Mutating a minibinder against a DUF4476 domain-containing protein

Target, a DUF4476 domain-containing protein: MKKFSILILLMLCPLASFAKGPNCYSWPMNMTLAWMKNENIVDIRKLDESKTKITQLVSEEIKKGVYTQIYNFVFYDTHGNSYQVITKSQASYEECSISDVNKYLISKSQVH

Starting minibinder: GALEAFKERNAGRFRNFAEAFGLSSTEELVEFMREFLAEEGLRLADFERREGVRAAIRRLFREELGIDPSPDGENFLLEHAKFLVENQ

Predicted structure:
């Protein structure tokens, strides 16, 4: 007899249709870190990458297989400073890096 | 020619990496990658077993940016390096 809980999970699969697209955070994160370095926003060598908060805010299909994605990154350094950056880029399941990465520094908290 | 077609197919990546490495143009990125190939001593045969080339790319990222490359970034630089070796 098939397990009833498995059937329930299969019947609930349509709910997964709310969020579509690839998990492509690493490409815009790379470009953001390089940008922060080059703009002298922060010494990225002092960031603790294990503490970085990553949230996909938007993943919207704009044509077949291509998604506009917006990420929220919060980077933390070893002194308690934080840096919030929003990114916008396009991705597909085949490639995360198909477009420019727009970057917007939203907030910055510094400790004296 | 072939270089211009490659740059056009990858226009966003060229602009992003030129910016990331602090370069003024996509032409400077091409020269930056030629210097990388020369410094690492990478030749066409090295691209049959890509792990050595990938390790060199990770060193490049660490030396220039202080970070690890994303999978897509690593793959693109590998493709770019291979293209330059094949088309010199």
């Amino acid at each position: 007899m098939k397990k009833f809980s498995i059937l329930i999970l299969l019947m609930l699969c349509p709910l997964a249709s709310f969020a579509k697209g690839p998990n492509c955070y690493s490409w815009p994160m790379n470009m953001t870190l390089a940008w922060m370095k080059n703009e002298n926003i922060v010494d990225i060598r002092k960031l603790d990458e294990s503490k970085t908060k990553i949230t996909q805010l938007v993943s919207e299909e704009i044509k077949k297989g291509v998604y506009t994605q917006i990420y929220n990154f919060v980077f933390y350094d070893t002194h308690g400073n934080s840096y919030q950056v929003i990114t916008k880029s396009q991705a597909s399941y085949e490639e995360c890096s198909i477009s420019d990465v727009n970057k917007y520094l939203i907030s910055k908290s510094q400790v004296h | 020619g072939a270089l211009e077609a490659f740059k056009e197919r990858n226009a966003g990546r060229f602009r992003n990496f030129a910016e990331a490495f602090g370069l003024s143009s996509t032409e400077e990125l091409v020269e930056f990658m030629r210097e990388f190939l020369a410094e690492e001593g990478l030749r066409l045969a090295d691209f049959e077993r890509r792990e050595g080339v990938r390790a060199a790319i990770r060193r490049l990222f660490r030396e220039e940016l202080g970070i690890d490359p994303s999978p897509d970034g690593e793959n693109f630089l590998l493709e770019h390096a291979k293209f330059l070796v094949e088309n010199q």

All structures here were predicted, and every binding outcome was computed from them rather than measured.

1. Mutating the binder's Ala20 to His and Ser70 to Gln made it far less likely to bind, by the model. The backbones of Ala20 and Ser70 had hydrogen-bonded to target Asn38 and Asn30, respectively, but the variant could not be placed reliably. Larger side chains may have crowded these close approaches, though either mutation could be responsible. The starting design remained the running best.

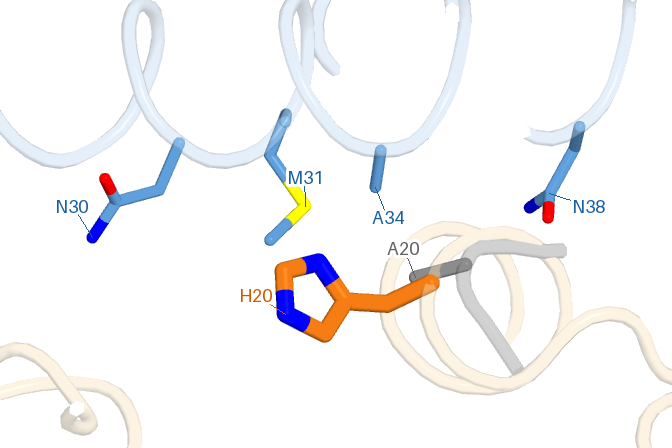
Ala20 to His beside target Asn30, Met31, Ala34 and Asn38, with the old side chain gray, the new one orange and target residues blue. Here and below, any dashes link polar atoms that lie close in one sampled model; some don't hold up in repeat predictions, and the text doesn't count them.

2. With Gly73 to Phe, in the binder's fifth helix, predicted binding was greatly reduced. Glycine had only grazed target Trp27, and the variant had no dependable binding position. There was probably too little room for an aromatic ring.

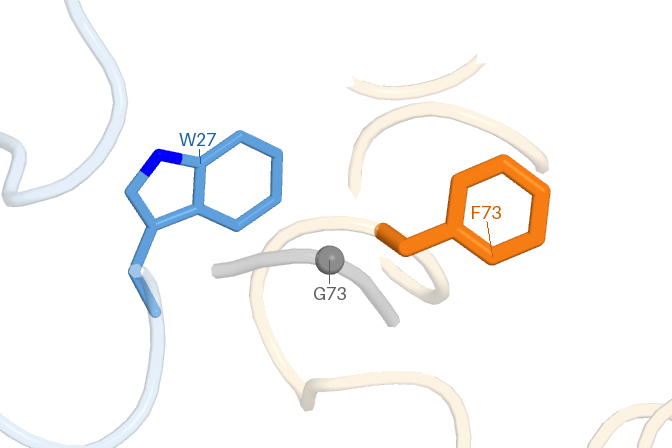
Gly73 to Phe, laid onto the earlier design's pose, near target Trp27.

3. The Phe21 to Met variant was predicted to bind much more weakly. This first-helix residue had made no consistent contact with the target, so the contacts do not explain why the complex became uncertain. The ring may support the binder's own fold.

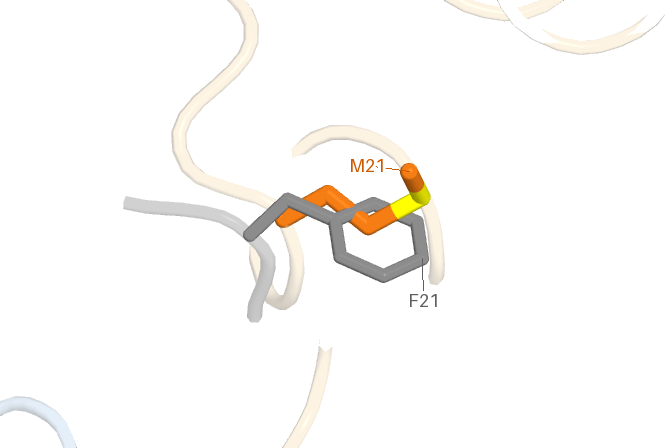
Phe21 to Met, with no target residue near enough to be drawn.

4. Changing Arg13 to His, also in the first helix, left predicted binding essentially unchanged. Histidine replaced the salt bridge to target Glu95 with a hydrogen bond, and still touched and hydrogen-bonded to target Ser97. That polar contact apparently made up for the lost charge pair, but the running best kept arginine.

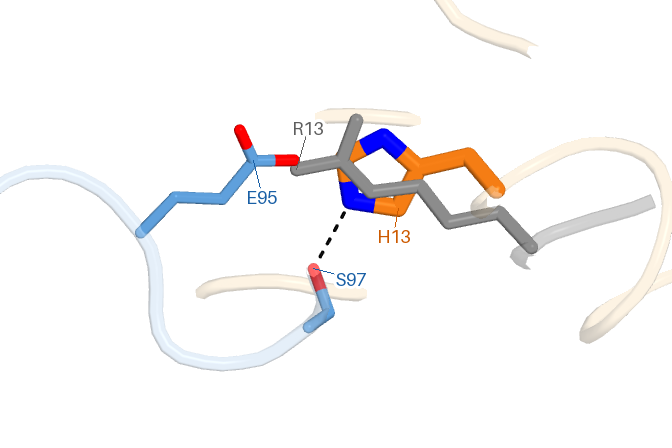
Arg13 to His beside target Glu95 and Ser97.

5. Ala20 to Trp sharply reduced predicted binding. Alanine had allowed a backbone hydrogen bond to target Asn38, whereas tryptophan gave no trustworthy complex. As a single mutation, it suggests more directly than the first variant that position 20 lacks space for a bulky ring.

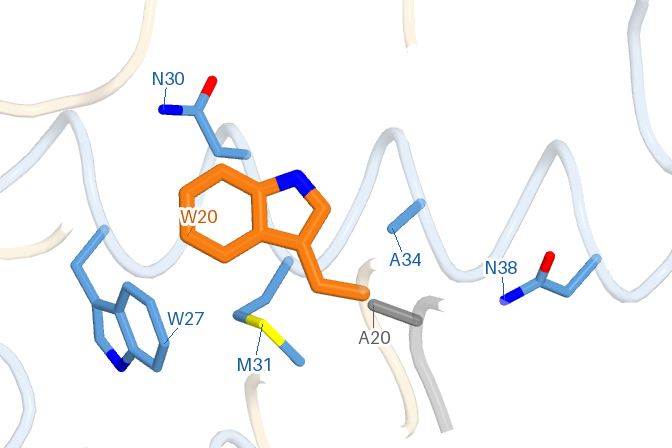
Ala20 to Trp among target Trp27, Asn30, Met31, Ala34 and Asn38.

6. After Ile67 to Arg, the binder was far less likely to bind, by the model. This loop isoleucine had rested against target Asn30 and Leu33, and no clear arrangement emerged with arginine. A long, charged side chain is probably a poor substitute for compact hydrocarbon beside a leucine.

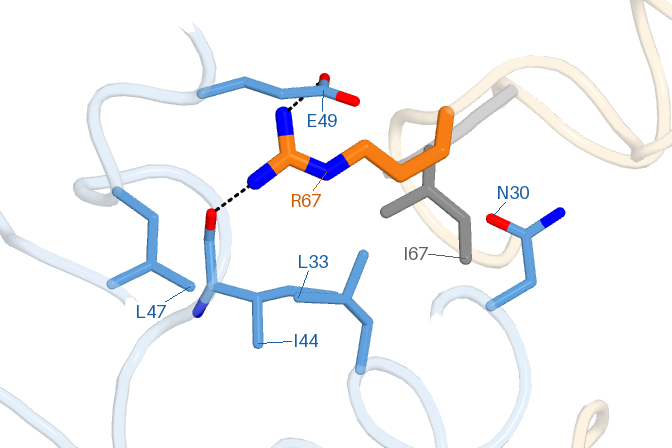
Ile67 to Arg near target Asn30, Leu33, Ile44, Leu47 and Glu49.

7. Asp72 to Lys, in the fifth helix, gave a variant predicted to bind far more weakly. Aspartate had nestled against target Cys96 and Ser97, hydrogen-bonding to both backbones and to the serine side chain. Lysine, which left the binder's position unresolved, cannot accept hydrogen bonds as a carboxylate does, and that likely contributed.

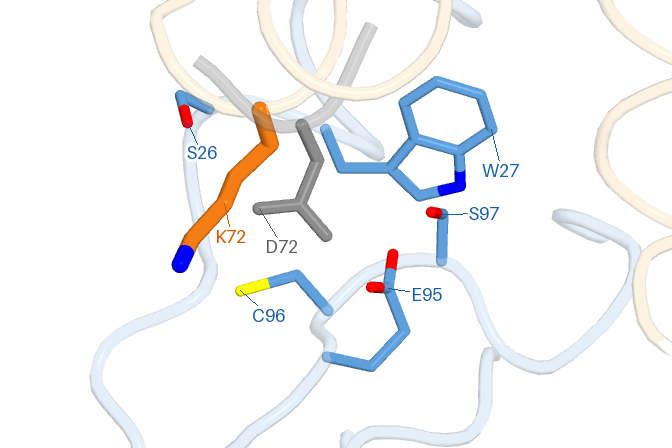
Asp72 to Lys with target Ser26, Trp27, Glu95, Cys96 and Ser97.

8. The loop mutation Pro69 to Gln reduced predicted binding. Proline had merely brushed target Asn30, which hardly accounts for the variant's uncertain placement. Its rigid ring may shape the loop so that binder Asp68 and Ser70 can offer their backbones to that asparagine.

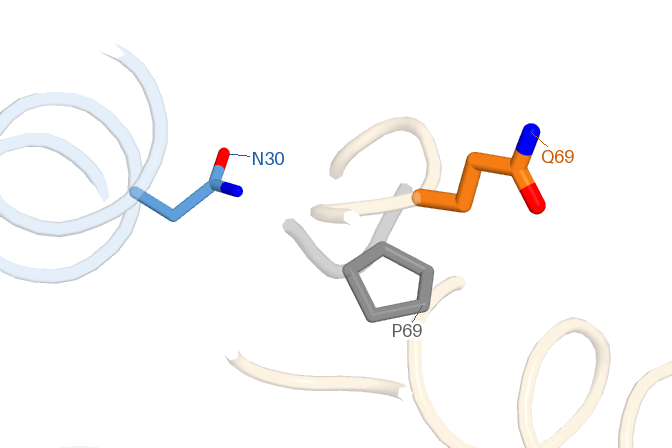
Pro69 to Gln next to target Asn30.

9. When Ile67 to His was paired with Ser70 to Arg, predicted binding was greatly reduced. Isoleucine had lain against target Asn30 and Leu33, and serine against target Ser26 and Asn30, but the new contacts could not be assigned. Lost hydrophobic contact, added bulk or both may have unseated the loop.

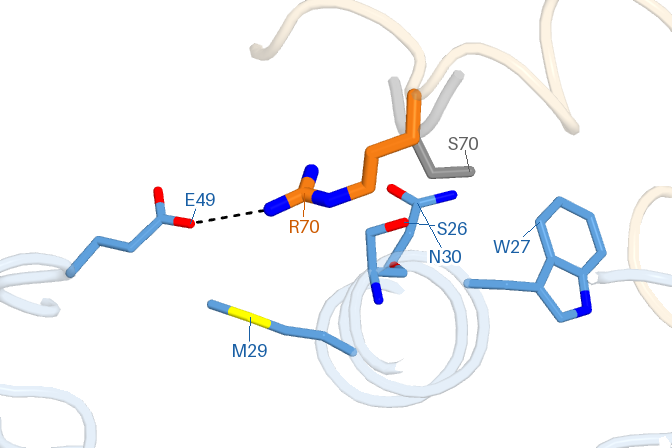
Ser70 to Arg near target Ser26, Trp27, Met29, Asn30 and Glu49.

10. A variant combining Glu19 to Asp and Phe61 to Ile was less likely to bind, by the model. Glu19 had formed a salt bridge with target Lys103 and a backbone hydrogen bond to target Asn38, while Phe61, in the fourth helix, had skimmed target Asn30. Shorter aspartate might miss the lysine, or isoleucine might leave a gap; the complex was too uncertain to tell. The starting design was still the running best.

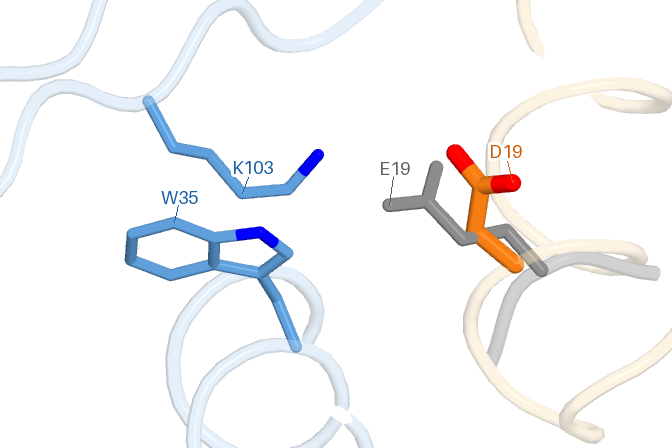
Glu19 to Asp with target Trp35 and Lys103.

11. Arg13 to Lys improved predicted binding and was carried forward. Lysine kept the salt bridge to target Glu95 and the contact with target Ser97, but dropped the hydrogen bond to that serine. Since histidine had kept this bond without benefit, it seems dispensable. Lysine's compact charged tip may suit the site, although the contacts do not show why.

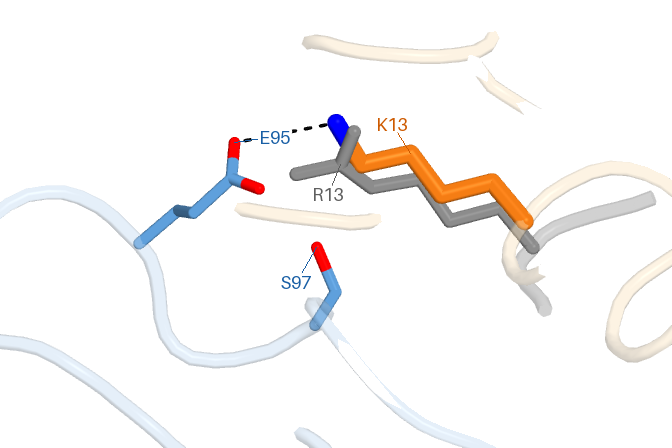
Arg13 to Lys beside target Glu95 and Ser97.

12. On the new running best, Asn16 to Arg led to much weaker predicted binding. From the first helix, asparagine had touched target Trp27 and hydrogen-bonded to the backbone of target Ser99. Arginine yielded no convincing complex, perhaps because it is too long for such a short-range contact.

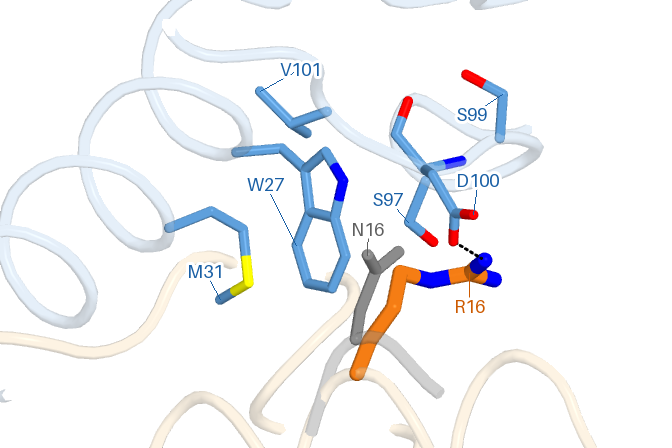
Asn16 to Arg among target Trp27, Met31, Ser97, Ser99, Asp100 and Val101.

13. The Phe61 to Tyr variant was predicted to bind more tightly and became the running best. Where phenylalanine had scarcely reached target Asn30, tyrosine pressed against it and formed a hydrogen bond, while binder Ser70 lost its backbone bond to the same residue. Keeping the ring and adding a hydroxyl for the target's amide apparently outweighed that loss.

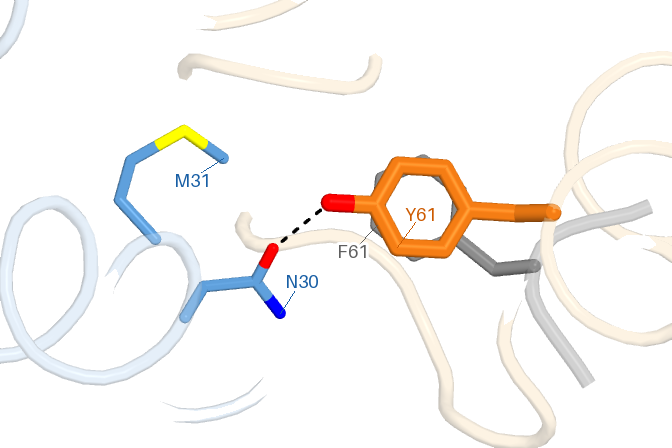
Phe61 to Tyr beside target Asn30 and Met31.

14. Together, Ile67 to Thr and Asp72 to Ile made binding far less likely, by the model. In the running best, Ile67 touched target Leu33 and Ile44, and Asp72 hydrogen-bonded to target Cys96 and Ser97. The variant, which could not be positioned with confidence, put a polar group at a hydrophobic site and hydrocarbon at a polar one. Either mismatch might have sufficed.

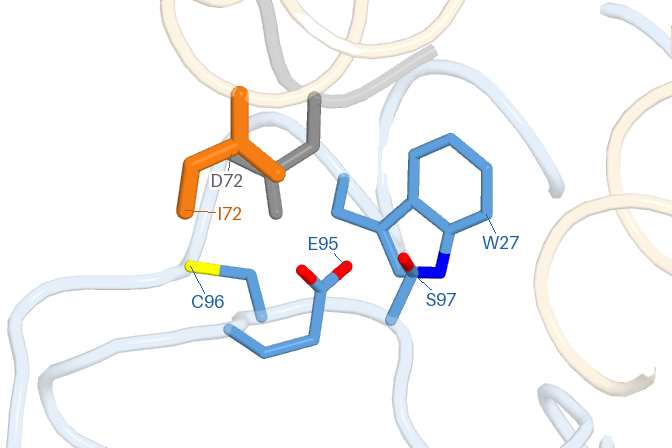
Asp72 to Ile near target Trp27, Glu95, Cys96 and Ser97.

15. With Gly22 to Asn and Leu65 to Val, predicted binding was improved, and both mutations joined the running best. In the loop after the first helix, asparagine settled against target Asn38, which glycine had hardly reached. In the fourth helix, valine preserved leucine's contact with target Ala34. The fuller loop contact or the smaller hydrophobic side chain could have helped, but neither was tried alone.

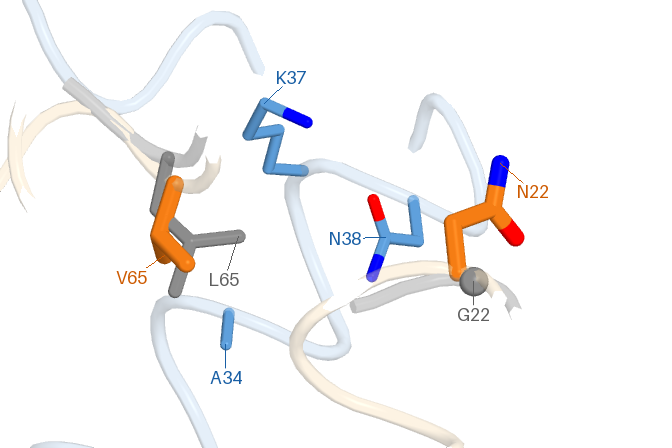
Leu65 to Val and Gly22 to Asn with target Ala34, Lys37 and Asn38.

16. Phe17 to Leu, in the first helix, gave a variant predicted to bind more tightly, and it was kept. Leucine stayed against target Trp27 but gave up phenylalanine's contact with target Met31, while binder Asp72 gained a contact with Trp27. A smaller hydrophobic residue may have let the binder close more snugly around the tryptophan.

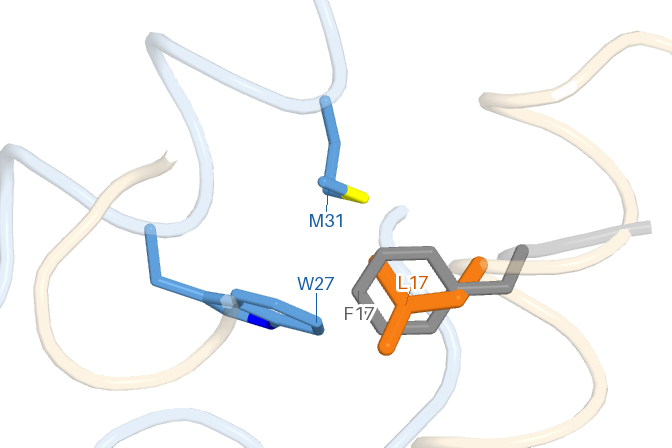
Phe17 to Leu beside target Trp27 and Met31.

The best design overall carried Arg13 to Lys, Phe17 to Leu, Gly22 to Asn, Phe61 to Tyr and Leu65 to Val. It had a confidently modelled interface and was predicted to bind far more tightly than the start.

Final minibinder: GALEAFKERNAGKFRNLAEAFNLSSTEELVEFMREFLAEEGLRLADFERREGVRAAIRRLYREEVGIDPSPDGENFLLEHAKFLVENQ

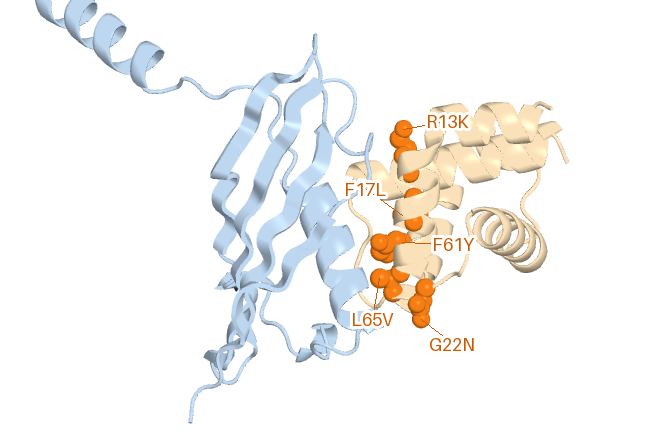
The whole final complex, with the target pale blue, the binder pale orange and the side chains that differ from the start as orange spheres.

Along the target's helical surface, the predictions favor medium-sized hydrophobic side chains: binder Leu17 on target Trp27, Val65 on target Ala34, and Ile67 on target Leu33 and Ile44. The asparagines there take polar partners. Target Asn30 hydrogen-bonds to binder Tyr61 and the Asp68 backbone, while target Asn38 meets binder Asn22 and the backbones of Glu19 and Ala20.

At the target loop from Glu95 to Val101, the predictions favor short hydrogen-bonding side chains that engage its backbone, namely binder Asn16 and Asp72. Complementary charges complete the interface, with binder Lys13, Arg15 and Glu19 pairing with target Glu95, Asp100 and Lys103, respectively, although Arg15 was never varied.

By the model, a binder should avoid bulky rings at positions 20 and 73 and long, positively charged side chains at 16, 67 and 72. It should also keep Phe21 and Pro69, which make little or no contact with the target but may hold the contacting residues in place.